# Nanobody mutations against a DUF2288 protein

The target was a DUF2288 domain-containing protein from Verrucomicrobiae: MSEPSPNIHSSSNSDPMFYGVLGDDQTTSLEKLEKYTGIVEWSYLKPHYKNEALIFVDLSLSITEVGEALANDDADKVSLWRSTGDIITPSAPHASYWEESQTKFKALVVSPFVLIQPIQSK

The starting nanobody, numbered sequentially along its chain, was: QVQLVESGGGMVQPGGSLRLSCAASGFTFGESVMSWVRRAPGKGPEWVSTIMFNGDDTNYADSVKGRFTISRDNAKNTLYLQMNSLKPEDTALYYCAARDIMRATPHWGQGTQVTVSS

Folding the sequences together gives this model.
């Protein structure tokens, strides 16, 4: 019953086990995530989208790790993540989908940006 | 049901060329970020290249830049990787990966083997 200590729980690679709770050596970071983030609906985020302030963070990354890199002006990490597609500026089709679906997000403000990760439904 | 099916792998001599394809279905291909990732024998995954939804924004790992070209045909739901000037170190299982931004859902294919024999 050993699992590749992927920091995994349910042993599925596509499992959202990395979603927000994986990073055990970052337990303090997860607690800070809960303090400094909120669950918001797209309607709250729409003005920030229009100001080009949103940064979508892939679920494979910790939103606080990305936030820390931005706050520390770590250009190398940010540039790499943009190159691989791990962080993305949302576009009009994404905004339209989220508006219709009433998607909720975990959000972290790192001025002037707002980092977002969709909350996986069901 | 989401499917990513890679094809076009095979054996080739150093200096040769191959074109990989990845046929996609079951998700909104045109709104997904598409990547190629490879896994050489005994090694972890290595990012190769990423192409954004509109096809104009492409990025490559330094090890393949100038030799590999990523492209997509959103009308055919197909991702491509043109690999030129192949080297033995390019030997790997090449995976197609999709990130469905709208649903924040990753998808992976089963890979296609590329072997560059010296």
């Amino acid at each position: 019953m050993s699992e590749p200590s992927p920091n995994i729980h349910s042993s599925s690679n596509s499992d959202p086990m990395f979603y927000g709770v994986l990073g055990d050596d970052q337990t303090t970071s997860l607690e800070k995530l809960e303090k400094y983030t909120g669950i918001v609906e797209w309607s709250y985020l729409k003005p920030h989208y229009k100001n080009e302030a949103l940064i979508f963070v892939d679920l494979s990354l910790s939103i606080t790790e990305v936030g820390e890199a931005l706050a520390n002006d770590d250009a190398d990490k940010v540039s790499l993540w943009r190159s691989t597609g791990d962080i993305i500026t949302p576009s009009a089709p994404h905004a339209s989908y989220w508006e219709e679906s009433q998607t909720k997000f975990k959000a972290l403000v790192v001025s002037p940006f707002v980092l977002i990760q969709p909350i996986q439904s069901k | 049901q989401v499917q990513l099916v890679e094809s076009g792998g095979g054996m080739v001599q150093p200096g040769g060329s191959l074109r990989l394809s990845c046929a996609a279905s079951g998700f909104t291909f045109g709104e997904s970020v598409m990547s190629w990732v490879r896994r050489a024998p005994g090694k972890g995954p290595e990012w190769v290249s990423t192409i954004m939804f509109n096809g104009d924004d492409t990025n490559y790992a330094d090890s393949v830049k100038g030799r590999f070209t990523i492209s997509r045909d959103n009308a055919k739901n197909t991702l491509y990787l043109q690999m030129n000037s192949l080297k033995p170190e390019d030997t790997a299982l090449y995976y197609c990966a999709a990130r469905d931004i709208m649903r924040a859902t990753p998808h992976w294919g089963q890979g296609t083997q590329v072997t560059v024999s010296s």

Every structure and effect on binding below came from a prediction model, so each is a plausible estimate and none is a measurement.

The first step changed arginine 99 to asparagine and arginine 103 to leucine, both in the nanobody's third binding loop, CDR3. Predicted affinity was far lower than for the starting design. Arg99 had formed a salt bridge with the target's Asp86 and hydrogen bonds to the backbone of Thr84 and Gly85, while Arg103 had rested against the target's Tyr97. The variant could not be placed reliably. Short, neutral asparagine cannot form that salt bridge, though either mutation could have been responsible. The starting sequence remained the working design.

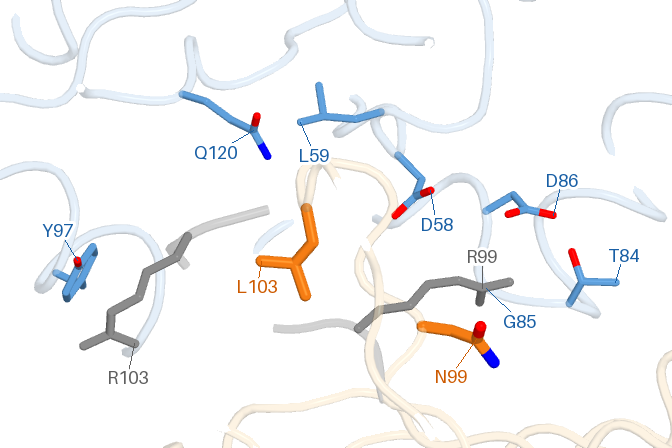
Arginine 99 to asparagine and arginine 103 to leucine, overlaid on the earlier pose, with old side chains in gray, new ones in orange and target residues, including Asp86 and Tyr97, in blue. Here and below, any dashes link polar atoms that lie close in one sampled model; only those that persist from model to model count as bonds in the text.

Step two, methionine 52 to tyrosine in CDR2, was strongly disfavored by the calculation. Met52 had only grazed the target's Arg82 and Gly85, yet with tyrosine no convincing complex emerged. Such faint contacts did not explain so large an effect.

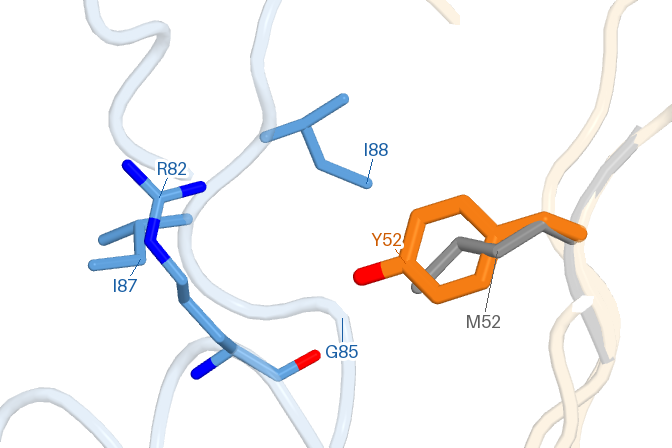
Methionine 52 to tyrosine, overlaid on the earlier pose near the target's Arg82, Gly85, Ile87 and Ile88.

Step three combined glutamate 31 to aspartate in CDR1 with alanine 104 to serine in CDR3, and was expected to reduce affinity greatly. Glu31 had touched the target's Pro93, and Ala104 its Pro118. The variant had no dependable binding position. Each mutation brought a polar group closer to the binder's backbone, which may have suited those nonpolar rings poorly, but their effects were not separated.

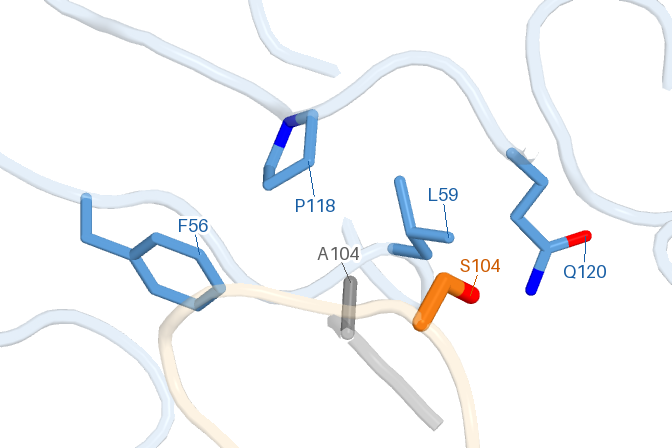
Alanine 104 to serine, overlaid on the earlier pose beside the target's Phe56, Leu59, Pro118 and Gln120.

In step four, arginine 99 to tyrosine gave a much lower predicted affinity. The model could not settle on a complex. Since this mutation came alone, it suggested that the target loop from Thr84 to Asp86, with its backbone oxygens and acidic side chain, preferred a flexible, positive partner to a neutral ring.

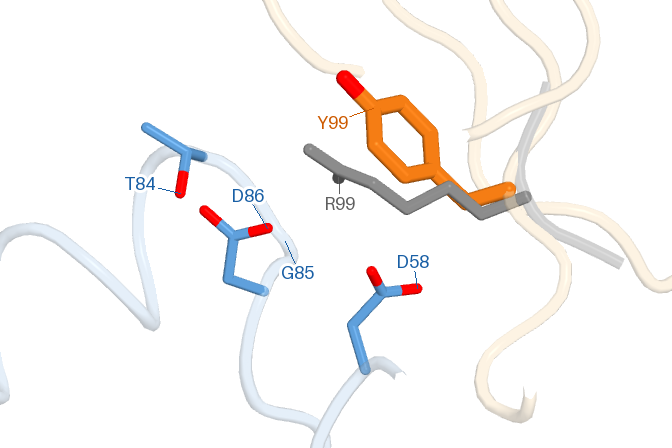
Arginine 99 to tyrosine, overlaid on the earlier pose with the target's Asp58, Thr84, Gly85 and Asp86.

Step five changed methionine 102 to proline in CDR3, and the calculation heavily disfavored it. Met102 had lain along a target helix, touching Pro93, His94 and Tyr97, with its backbone hydrogen bonded to Trp98. No trustworthy pose was found for the variant. Proline restricts the backbone, and in this version of the loop it may have been hard to accommodate.

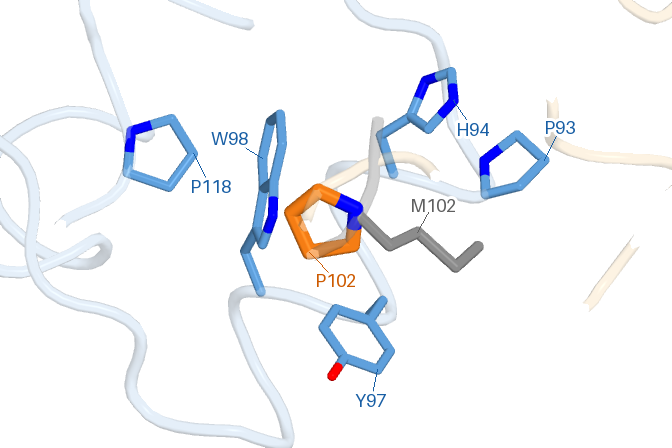
Methionine 102 to proline, overlaid on the earlier pose against the target's Pro93, His94, Tyr97 and Trp98.

Step six paired glutamate 31 to alanine with arginine 99 to lysine. Predicted affinity was far higher, and this became the working design. Where Glu31 had leaned on the target's Pro93, Ala31 made a backbone hydrogen bond to His94. Lys99 kept the salt bridge to the target's Asp86 and lay against Asp58, Gly85 and Asp86, without arginine's hydrogen bonds to the backbone. Elsewhere, the binder's Ala104 gained contact with the target's Phe56, and framework residue Trp47 lost contact with the target's Ser83.

A small residue at 31 may have let CDR1 approach the helix, while lysine preserved the positive charge with a slimmer tip. Neither mutation was tested alone, so the gain belonged to the pair.

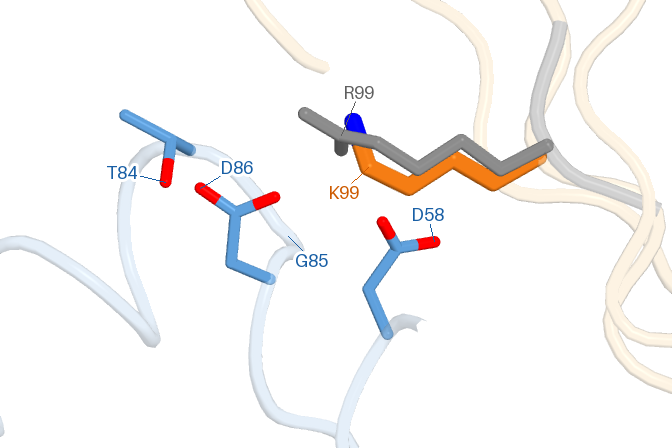
Arginine 99 to lysine, with the target's Asp58, Thr84, Gly85 and Asp86.

Step seven put the methionine 52 to tyrosine mutation into this working design, where it was expected to reduce affinity. Methionine had only brushed the target. Tyrosine hydrogen bonded to the backbone of the target's Arg82 and Ile87 and pressed against Gly85 and Ile88, and the binder's Trp47 regained Ser83. The added contacts did not account for the decline, a reminder that a fuller interface need not be a better one. Methionine stayed.

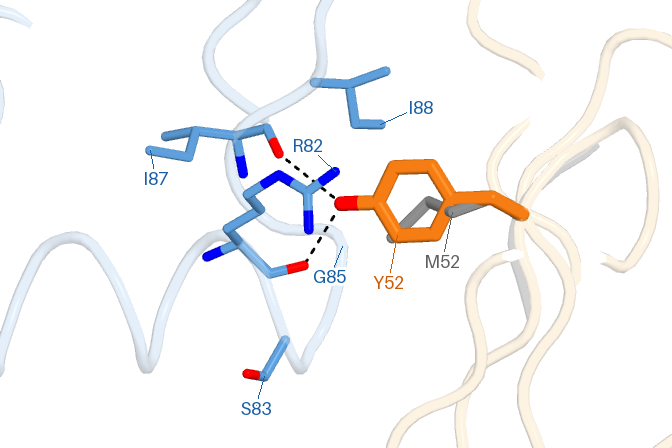
Methionine 52 to tyrosine, among the target's Arg82, Ser83, Gly85, Ile87 and Ile88.

Step eight changed valine 33 to tyrosine in CDR1 and isoleucine 101 to valine in CDR3, and predicted affinity fell sharply. Both original residues had touched the target's Ile88, and Ile101 had also nestled among its Phe56, His94 and Trp98. The variant's placement was uncertain. A large ring at 33 might have crowded the interface, but this step could not distinguish that from the shortening at 101.

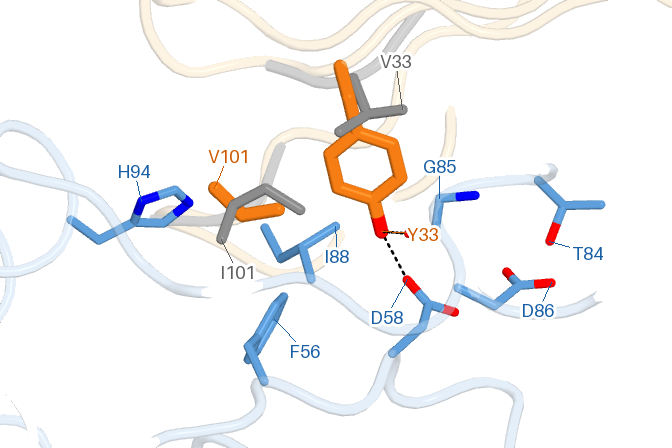
Isoleucine 101 to valine and valine 33 to tyrosine, with target residues including Phe56, Ile88 and His94.

Step nine, aspartate 56 to glycine in CDR2 with methionine 102 to proline, left predicted affinity about the same. The binder's position 56 had no lasting contact in either form. Pro102 lost the target's Pro93 but kept His94, Tyr97 and the backbone hydrogen bond to Trp98. Other contacts shuffled, with the binder's Ala31 picking up Pro93 and its Ala104 leaving the target's Phe56. Proline was tolerated here, unlike in step five, so its effect apparently depended on the surrounding sequence. Neither mutation was kept.

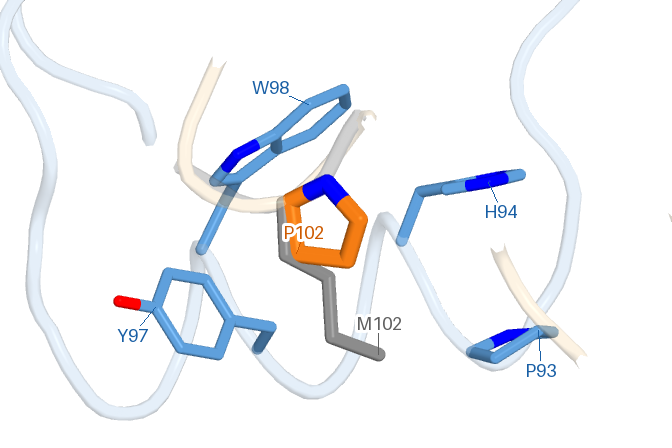
Methionine 102 to proline, beside the target's Pro93, His94, Tyr97 and Trp98.

In step ten, phenylalanine 53 to tyrosine in CDR2 was strongly disfavored by the calculation. Phe53 had sat against the target's Ile88 and His94. Tyr53 kept His94, reached Ser91 and hydrogen bonded to the backbone of Thr89, but gave up Ile88. The binder's Ala104 also lost the target's Phe56. Satisfying the new hydroxyl may have drawn the ring away from a more valuable hydrophobic contact.

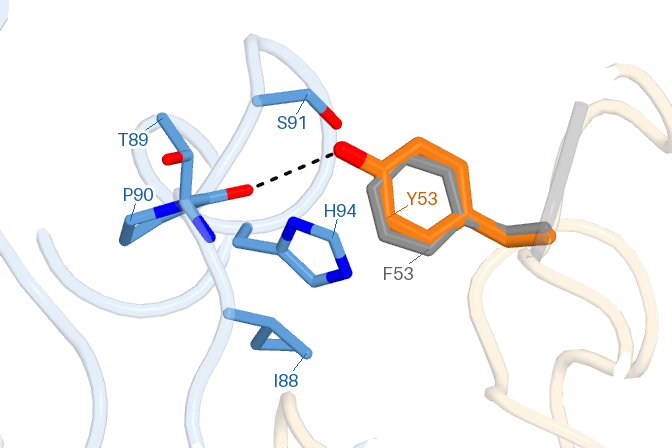
Phenylalanine 53 to tyrosine, with the target's Ile88, Thr89, Ser91 and His94.

Step eleven changed proline 106 to lysine in CDR3 and was expected to enhance affinity. Proline had made no persistent contact, whereas lysine formed a salt bridge with Asp58 in a target loop. The binder's Lys99 eased away from Asp58 and Asp86 while keeping its salt bridge to the latter. Its Trp47 and Met52 gained contact with the target's Ser83 and Ile88, respectively. Giving Asp58 a positive partner of its own was the likeliest benefit, though removing proline may also have relaxed the loop. Lys106 joined Ala31 and Lys99 in the working design.

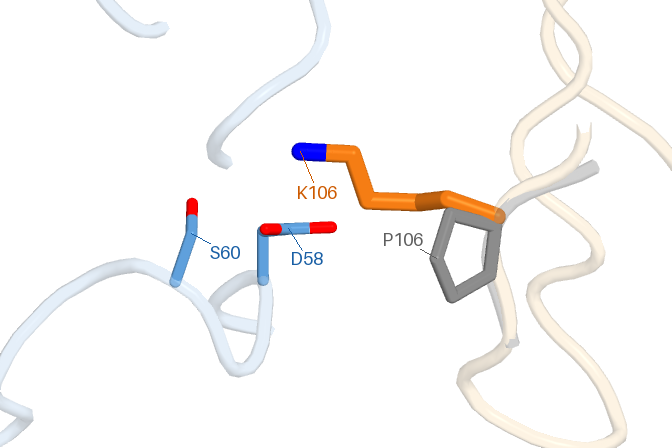
Proline 106 to lysine, near the target's Asp58 and Ser60.

With arginine 103 to glycine, in step twelve, predicted affinity was lower. Arg103 had lain against the target's Tyr97, while glycine only skimmed Gln120. The binder's Met52 and Ala104 also lost their hold on the target's Ile88 and Phe56. Removing the side chain probably uncovered the tyrosine ring and loosened CDR3.

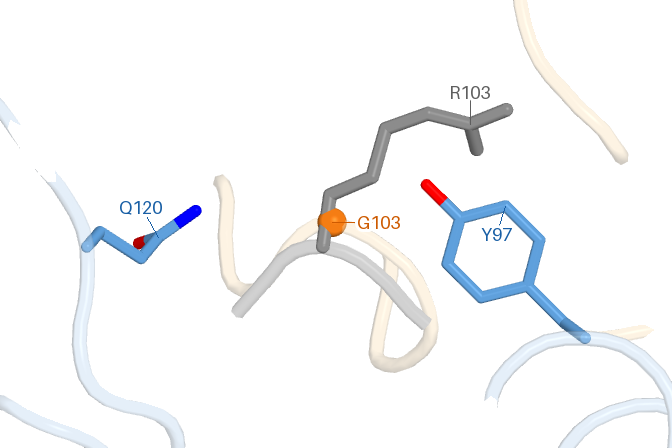
Arginine 103 to glycine, with the target's Tyr97 and Gln120.

Step thirteen changed arginine 103 to lysine, which made little difference to the calculation. Lysine rested on the target's Tyr97 as arginine had, suggesting that either long, positive side chain could cover the ring. The working design kept arginine.

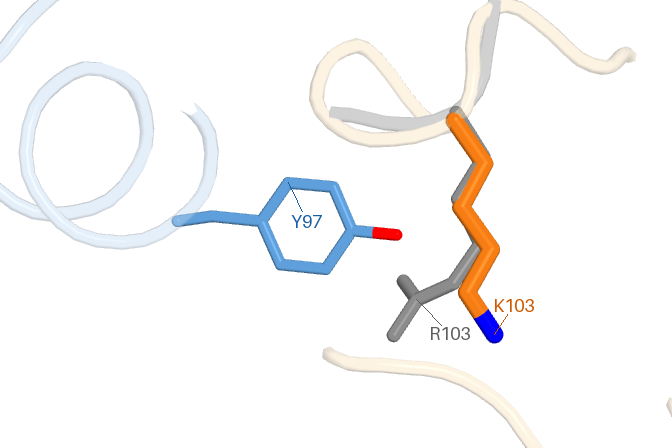
Arginine 103 to lysine beside the target's Tyr97, with the old binder overlaid on the new pose.

Step fourteen combined methionine 52 to tyrosine with arginine 103 to lysine. Expected affinity was essentially unchanged, and neither was carried forward. Tyr52 kept methionine's contact with the target's Ile88 and added hydrogen bonds to the backbone of Arg82 and Ile87. Lys103 stayed on the target's Tyr97 and made a backbone hydrogen bond to Gln120. Again tyrosine's extra bonds brought no evident gain, perhaps because they merely replaced bonds to water.

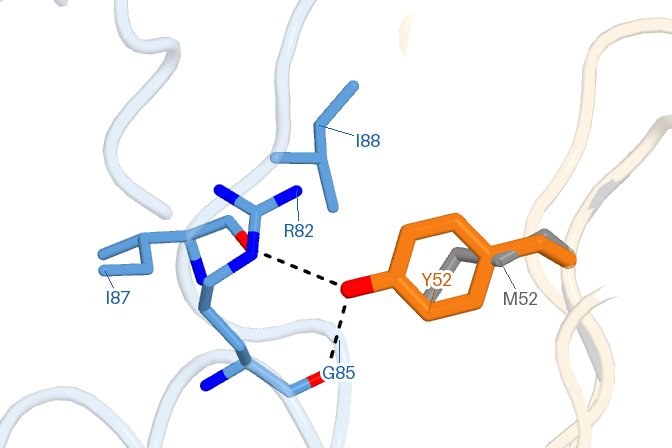
Methionine 52 to tyrosine, with the target's Arg82, Gly85, Ile87 and Ile88.

In step fifteen, isoleucine 101 to leucine and methionine 102 to phenylalanine were together neither favored nor disfavored by the calculation. Leu101 retained the target's Phe56, Ile88 and His94 and traded Trp98 for Pro90. Phe102 lost Pro93 but held His94, Tyr97 and the backbone bond to Trp98. Among other shifts, the binder's Arg103 went from resting on Tyr97 to hydrogen bonding with it. This largely aromatic patch seemed to accept more than one hydrophobic shape, and the working design stayed as it was.

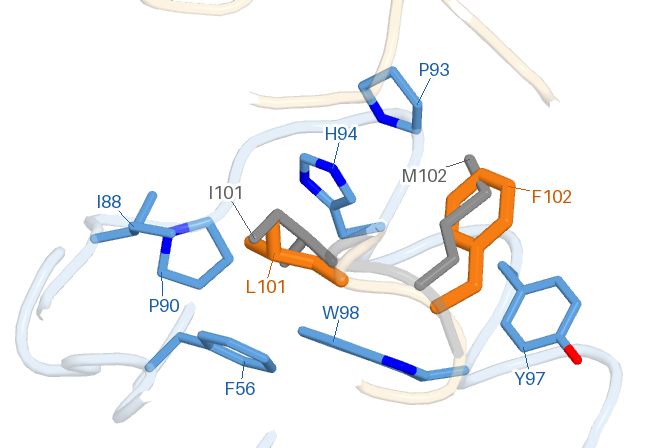
Isoleucine 101 to leucine and methionine 102 to phenylalanine, against target residues including Phe56, Pro90, His94, Tyr97 and Trp98.

Step sixteen changed isoleucine 101 to valine alone, and predicted affinity held about level. The shorter side chain no longer reached the target's Ile88 but still met Phe56, His94 and Trp98. Isoleucine was retained. This tolerance pointed toward Tyr33 as the trouble in step eight, although the working design had changed since then.

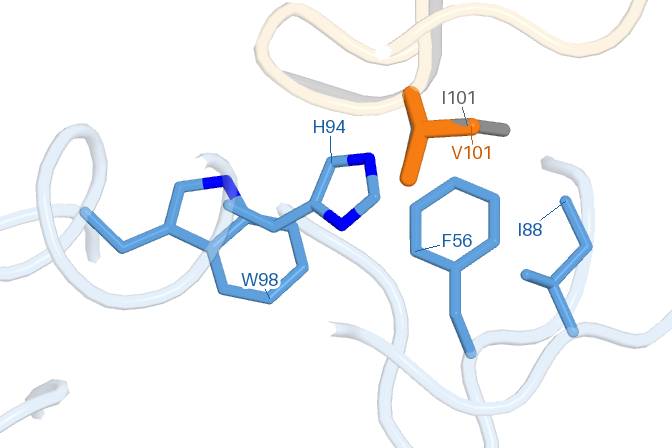
Isoleucine 101 to valine, among the target's Phe56, Ile88, His94 and Trp98.

Step seventeen paired methionine 102 to phenylalanine with arginine 103 to proline, and was expected to reduce affinity severely. The original residues had covered the target helix at Pro93, His94 and Tyr97, and the variant found no reliable position. Because Phe102 had been tolerated alongside Leu101, suspicion fell on Pro103, which both removed a long side chain and constrained the backbone. It was not tested alone, however.

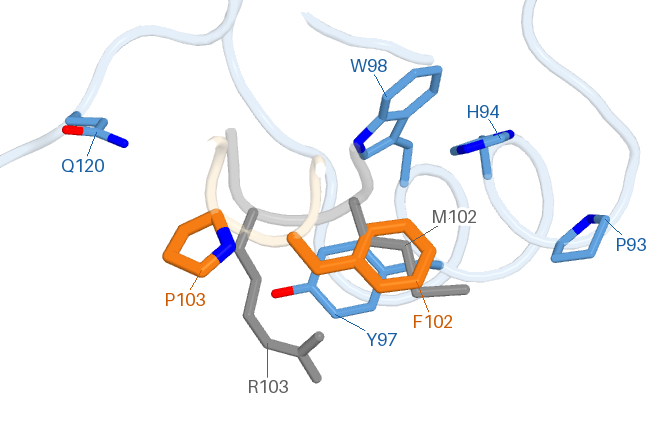
Methionine 102 to phenylalanine and arginine 103 to proline, overlaid on the earlier pose with the target's Pro93, His94, Tyr97, Trp98 and Gln120.

Step eighteen changed alanine 31 to arginine and isoleucine 101 to valine. Predicted affinity was far lower. Arg31 lost the backbone hydrogen bond to the target's His94 and leaned on Pro93, much as glutamate had at the start. Val101 made the same contacts as in step sixteen, where it had been harmless, so arginine was the probable cause. Its bulk may have held CDR1 away from the helix.

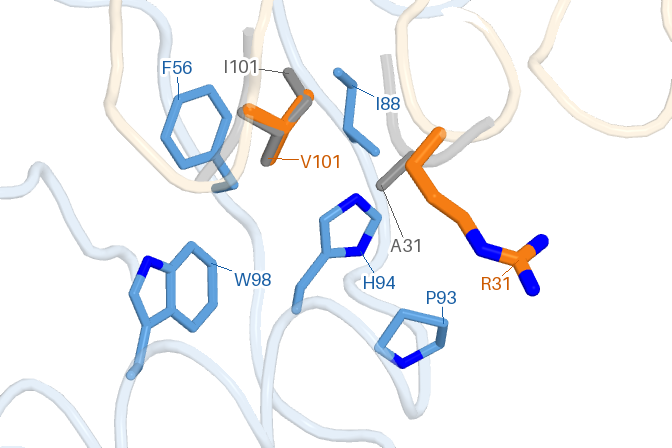
Isoleucine 101 to valine and alanine 31 to arginine, with the target's Phe56, Ile88, Pro93, His94 and Trp98.

The best design of the series was the working design from step eleven, carrying glutamate 31 to alanine, arginine 99 to lysine and proline 106 to lysine. Its modelled interface was confident, and its predicted affinity was far higher than that of the starting nanobody.

Its sequence was: QVQLVESGGGMVQPGGSLRLSCAASGFTFGASVMSWVRRAPGKGPEWVSTIMFNGDDTNYADSVKGRFTISRDNAKNTLYLQMNSLKPEDTALYYCAAKDIMRATKHWGQGTQVTVSS

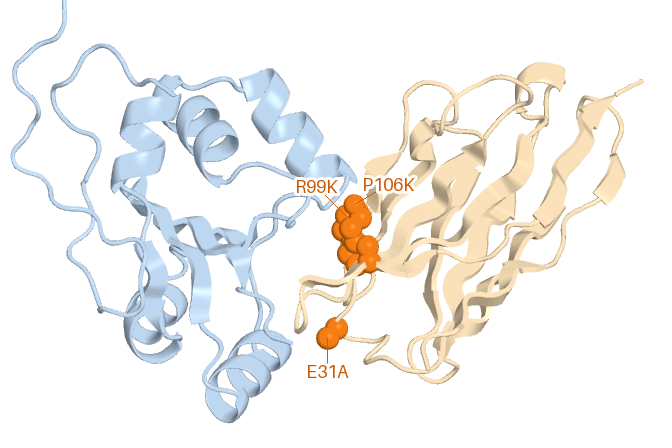
The whole final complex, with the target in pale blue, the binder in pale orange and the side chains of Ala31, Lys99 and Lys106 as orange spheres.

Against this target, the predictions favored positive charges facing the acidic loop residues, with the binder's Lys99 at Asp86 and its Lys106 at Asp58. They also favored hydrophobic side chains at binder positions 101 and 102, against the target's Phe56 and the helix bearing His94, Tyr97 and Trp98, with some freedom in shape. Around that core, the preferred binder had a small alanine at 31 with its backbone bonded to His94, phenylalanine at 53 on Ile88 and His94, and arginine or lysine at 103 across Tyr97. Its Ala104 sat against the target's Phe56, Leu59 and Pro118. Its Trp47, Thr50 and Asn59 covered the target's Ser83 and Thr84 but were never varied.

The predictions argued against tyrosine at 53 or 99, glycine at 103 and, most likely, a long charged residue at 31. Tyrosine at 52 and proline at 102 were neutral at best. Asp31, Tyr33, Asn99, Leu103, Pro103 and Ser104 appeared only in strongly disfavored pairs and remained suspect. Overall, the calculation favored pairing the target's charges and preserving hydrophobic contact, and extra hydrogen bonds were no guarantee of higher predicted affinity.